Our target was the putative septation protein SpoVG.

Target sequence: MEVTDVRIKRVENEGRMKAIVSVTFDDEFVVHDIRIIEGDKGLFIAMPSRKTSSGHFRDVAHPINSAARAKIEEAVLKQYNGEDSK

Starting minibinder: SKAEARILRKAIKKTVGLQMTFRKNFYKNAIKNGGPSAKADKNFYATERRFGKIFDVLDAALAEAESQ

Here is the predicted structure of the unmutated complex.
């Protein structure tokens, strides 16, 4: 499974949330609403969840191991930092 | 029943509060540390799966109670 596209919508005045991101895998599957968060020691990503009608949150997409998380995060942050240089 | 539905709605509200506190603490620590550690990330999703199962049970019970 490879990250084949990253689309970034930068946001302003949202505190630590810096961007909303869509990631395409193998040119076949897209996950929306991944977020870039500014931490005290650098940027990281948060996975999408939804709020149900009963008010609780439920995962909609996430990596199941740290290697998968690192792959997605590396691709997203590489794109984000590259767009800043333009 | 009406009485059962009321108890279940209260239980759901309490459980939402616990989930929100858990999620808040996870992101607070992730912010402090520049992202979650591998251990924290694994624990987060295991705990979220547990919440999901609890909510599935409570939501089904509430639907049954409201249908009576």

Structures and binding changes alike were computed for each variant, not measured.

We began with V16F, Y27Q, K32R and D56T, and with these edits the binder was predicted to grip the target worse. Three sat in its first helix and D56T in its second. Neither version could be placed reliably on the target, so no contacts explained the drop. The starting design remained our reference, the best so far.

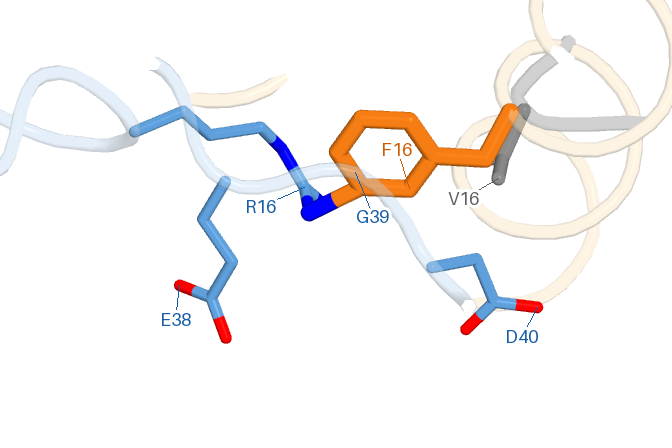
V16F near target R16, E38, G39 and D40, with the old binder overlaid on the new pose, the old side chain gray, the new one orange and target residues blue. Throughout, dashed lines are the polar contacts of just the one model drawn; the text goes by what most predictions agree on, which may be fewer bonds.

For predicted binding, the next step, M20R, A30L, I31V and E48K, was harmful. It shifted both helices toward positive charge and resized two nonpolar neighbors in the first. The binder still found no convincing position, and the edits were dropped.

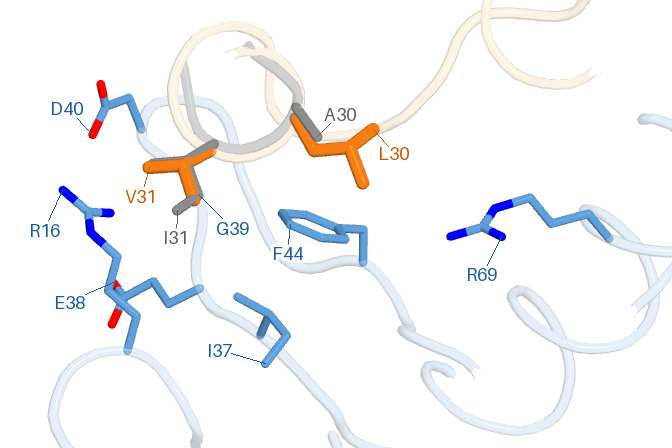
I31V and A30L near target R16, I37, D40 and F44.

Then came N43Q, Y45Q, G52A and F55Y. The effect on the modeled hold: looser. All lay in the second helix, which lost an aromatic ring at 45 and gained a hydroxyl at 55. With the placement still uncertain, the cause was unclear.

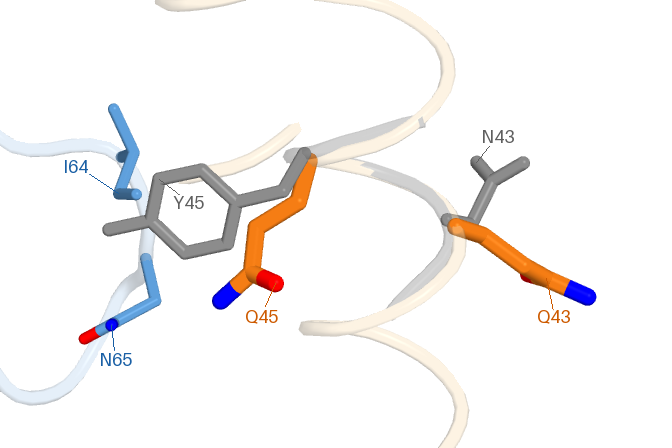
Y45Q and N43Q near target I64 and N65, with the old binder overlaid on the new pose.

Looking at V16L, R23N, I31D and Y45E, the computed binding verdict was unfavorable. These edits removed a positive charge and put an acid in each helix, without producing a trustworthy interface. We kept the starting design.

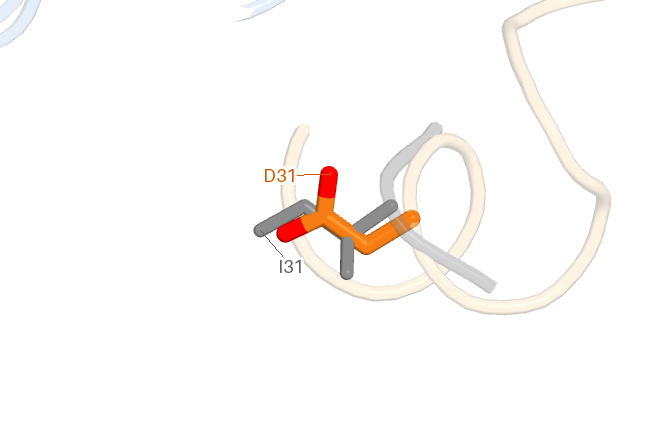
I31D, with the old binder overlaid on the new pose and no target residue close enough to draw.

The modeled complex suggested that I31A and D41E loosened binding relative to the reference. One trimmed a hydrophobic side chain in the first helix, and the other lengthened an acid in the second. Again there were no dependable contacts to interpret.

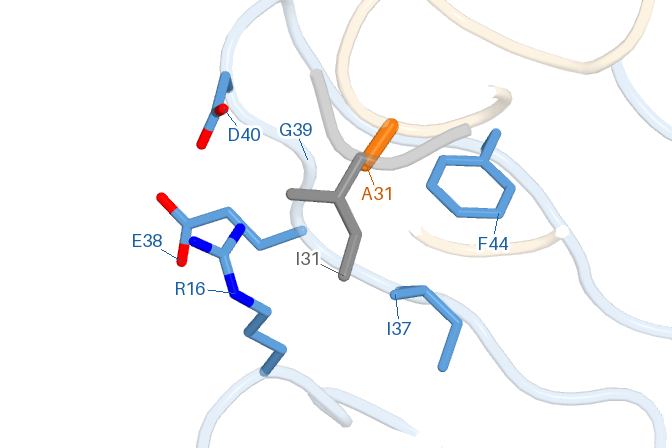
I31A near target R16, I37, D40 and F44.

Given V16K and D59E, the binder was expected to bind far better. It now took up a well-defined position. In its first helix, K16 hydrogen-bonded to the backbone of target S54 and rested against G55. In its second, E59 hydrogen-bonded to target S54 and H56.

Lysine offered a donor that valine lacked, and glutamate reached farther than aspartate, so together they plausibly tied both helices to one patch. Neither could be credited alone. Both were carried forward in the new reference.

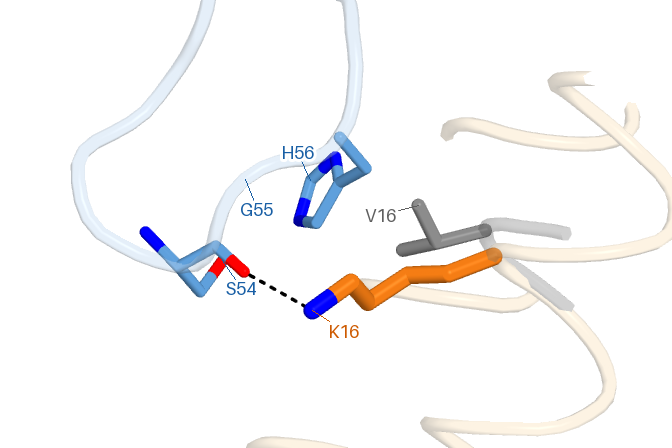
V16K near target S54, G55 and H56.

With K16L, K32Y, G35I and F55N, the predicted grip was far worse, and the defined placement was lost. Leucine could not supply lysine's hydrogen bond to target S54, and asparagine removed the ring that had leaned on target H56. Added bulk at binder positions 32 and 35, previously only grazing the target, might also have mattered.

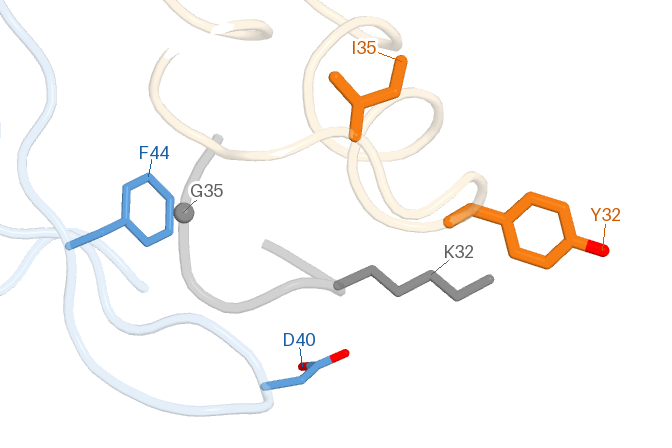
K32Y and G35I near target D40 and F44, overlaid on the reference pose.

For modeled binding, K16I, N33W, G34Q and F55L were very harmful, leaving no reliable fit. The lysine donor and the aromatic ring were again gone. Binder N33 and the loop residue G34 had both brushed target K41, and larger side chains may have crowded that approach.

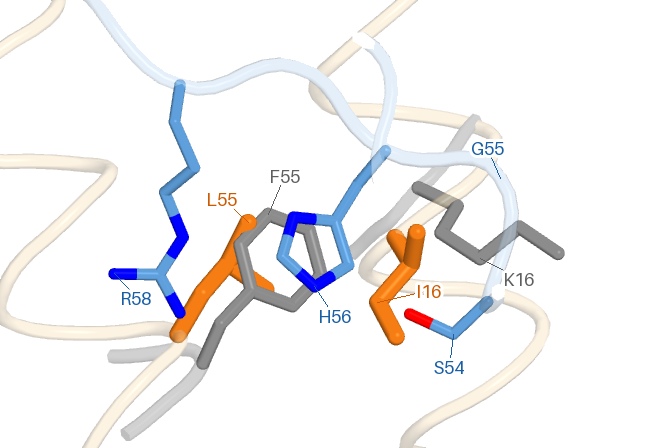
K16I and F55L near target S54, G55, H56 and R58, overlaid on the reference pose.

Next were K16R and A30G. The effect on the predicted hold: much looser, with the placement uncertain. Arginine kept the charge, but its broad tip may have suited the backbone of target S54 less well. Glycine removed the methyl group that had touched target F44, and it could also have weakened the first helix.

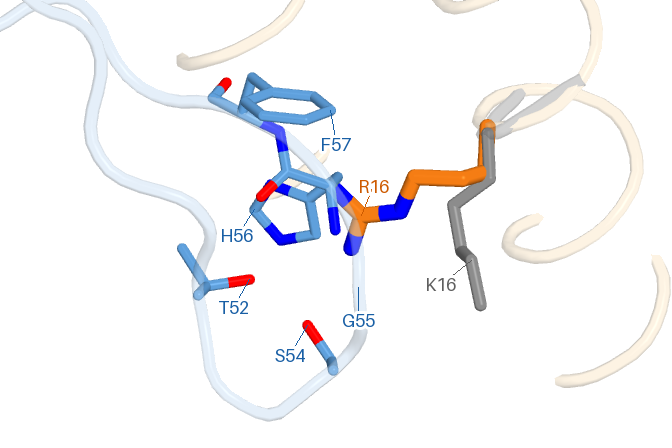
K16R near target S54, G55 and H56, overlaid on the reference pose.

For M20R and R23S, the computed verdict was strongly unfavorable. Binder M20 and R23, about a helical turn apart, had both lain against target F57, and R23 had hydrogen-bonded to target S49. Charging one and shortening the other probably disrupted the cover over that ring, and no clear interface remained.

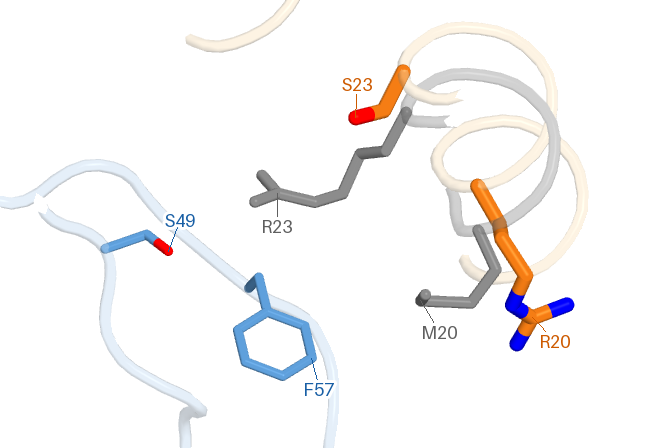
R23S and M20R near target S49 and F57.

Modeling suggested that Q19M, G35Y, D41S and F55M loosened binding greatly and unsettled the pose. Binder Q19 had hydrogen-bonded to the backbone of target F57, a role ill suited to methionine. Serine could not replace binder D41's salt bridge to target R69. Either loss might have contributed, as might the bulkier loop or the missing ring beside target H56.

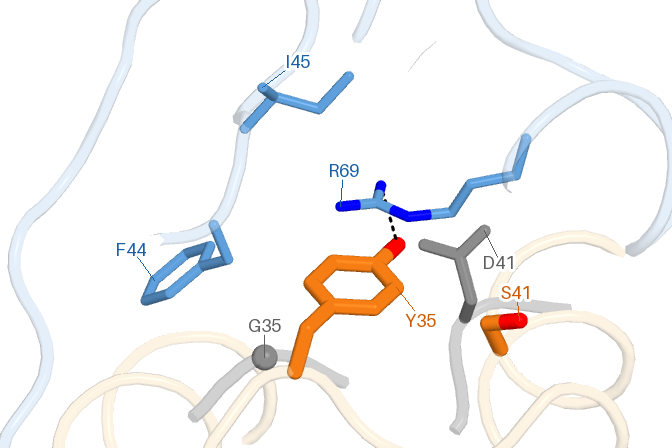
G35Y and D41S near target F44, I45 and R69.

Given K16N, I31R, K32H and P36W, the binder was expected to bind far worse, with no settled position. Its I31 had nestled against target R16, G39 and F44 while making a backbone hydrogen bond with D40. Arginine there risked repelling target R16. Asparagine also shortened the reach toward target S54, and tryptophan replaced a compact loop proline that had rested on target R69.

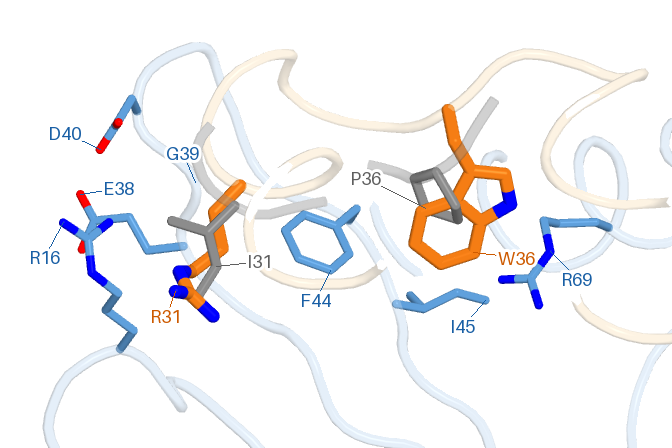
I31R and P36W near target R16, D40, F44 and R69.

With R23M and G34Q, the modeled grip was much weaker and the placement doubtful. Methionine might still have covered target F57, but it lacked arginine's donors for target S49. Glutamine, meanwhile, may have hindered a loop shape that glycine allowed.

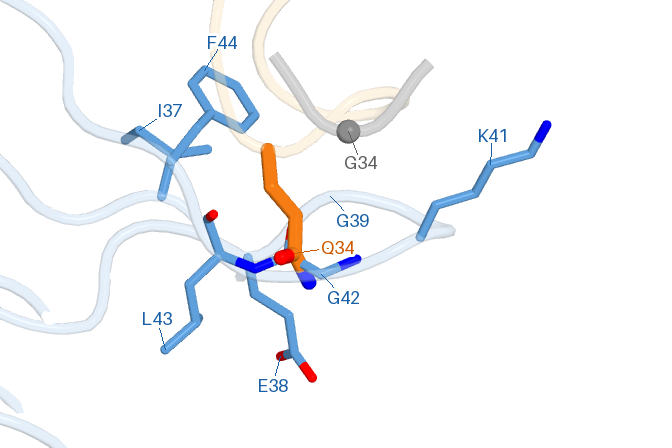
G34Q near target K41, G42, L43 and F44, overlaid on the reference pose.

For predicted binding, I31D, K32R, P36D and E59S were severely harmful, and the fit became unreliable. Two nonpolar contacts, at binder positions 31 and 36, turned into acids, which are costly to bury. Serine at 59 was probably too short to reach target S54 and H56. K32R was a milder edit at the interface's edge.

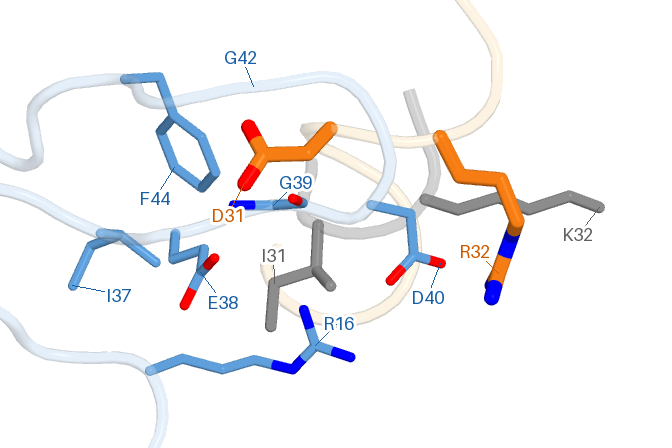
I31D and K32R near target R16, D40 and F44, overlaid on the reference pose.

The following step brought Q19Y and F55Y. The effect on the computed hold: far looser, without a dependable pose. A bulky ring replaced the amide that had bonded to the backbone of target F57, and the ring against target H56 gained a hydroxyl. The first seemed the greater disruption, but this step could not separate them.

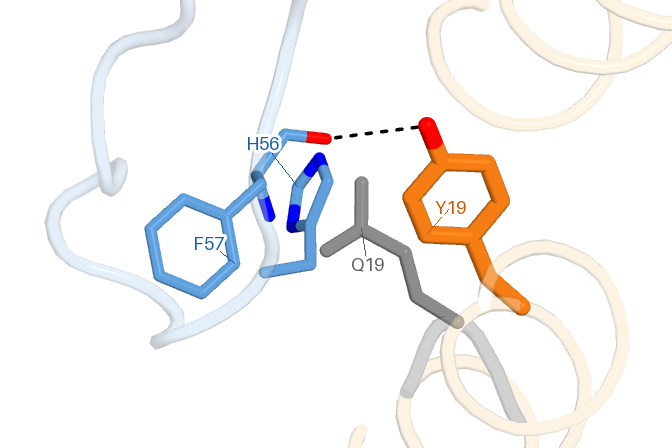
Q19Y near target H56 and F57.

Looking at R23K and Y45M, the predicted verdict was sharply unfavorable, and the binder's position became unclear. Lysine retained the charge but lacked arginine's flat end, perhaps needed beside target S49 and F57. Methionine gave up the broad ring that had lain against target D59 and H62. The reference still carried only V16K and D59E.

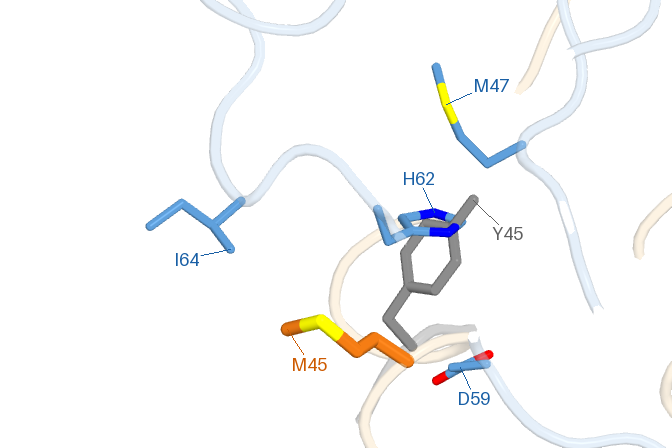
Y45M near target M47, D59, H62 and I64.

The modeled complex suggested that R6K, G17S, D41E and E48Q tightened binding greatly over the reference. Binder E41 kept the salt bridge to target R69 and now also pressed against that residue, plausibly through its extra methylene. D41E had appeared in a losing step earlier, but alongside I31A and before there was a defined pose.

Binder position 48 shifted from grazing target F57 to grazing target D59, and binder R23 gained a salt bridge to that same aspartate. Removing the charge at 48 may have freed R23 or eased repulsion from the target. Binder positions 6 and 17 made no steady contact before or after. No edit was isolated, and all four entered the reference.

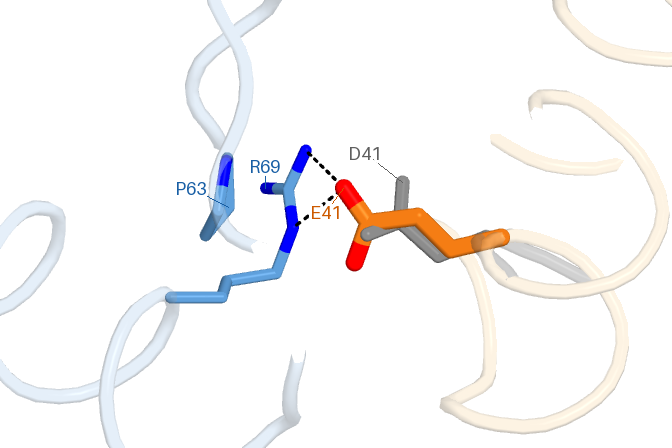
D41E near target P63 and R69.

Given Q19F, G35D, G52K and E59K, the binder was expected to bind far worse, and it lost its defined pose. Phenylalanine could not make glutamine's hydrogen bond to target F57, and E59K reversed the charge facing target S54 and H56. Binder G52 had approached closely enough for its backbone to hydrogen-bond to target R58, where lysine risked both crowding and repulsion. G35D put an acid near target F44. None was kept.

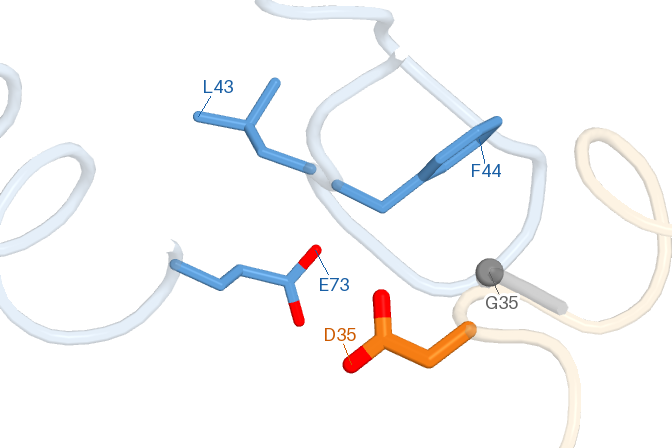
G35D near target L43, F44 and E73, overlaid on the reference pose.

The best design therefore carried R6K, V16K, G17S, D41E, E48Q and D59E. It had a confidently modeled interface and was predicted to bind far better than the start.

Final sequence: SKAEAKILRKAIKKTKSLQMTFRKNFYKNAIKNGGPSAKAEKNFYATQRRFGKIFDVLEAALAEAESQ

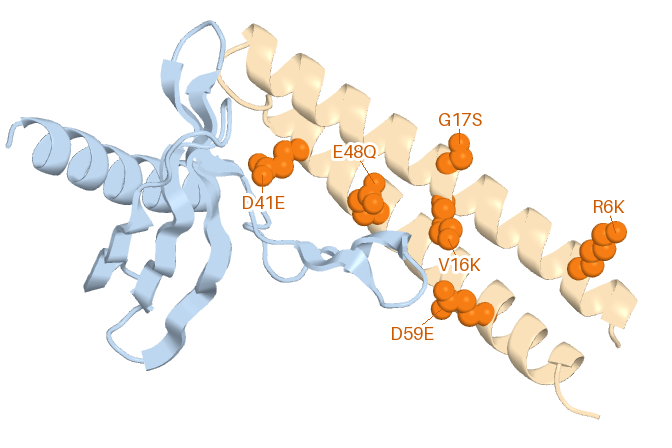
The final complex, with the target pale blue, the binder pale orange and side chains that differ from the start as orange spheres.

So what did this target want? The predictions favored two helices gripping the target stretch from S54 to D59. Long polar side chains, binder K16 and E59, supplied hydrogen bonds around target S54, while binder F55 laid a ring against target H56. Around target F57, the binder offered an amide at 19, a flexible hydrophobe at 20 and an arginine at 23 that also reached target S49 and D59. Nearby it had an aromatic Y45 and a neutral Q48.

Elsewhere, the predictions favored binder acids facing target arginines, E41 for R69 and D56 for R58. They also favored nonpolar binder A30 and I31 against target F44, and compact residues at binder G34, G35, P36 and G52.

The edits to avoid, on the evidence of grouped changes, were those that removed hydrogen-bonding groups, charged the nonpolar contacts or enlarged the glycines close to the target. Even swaps between lysine and arginine at binder positions 16 and 23 appeared only in steps with much weaker predicted binding.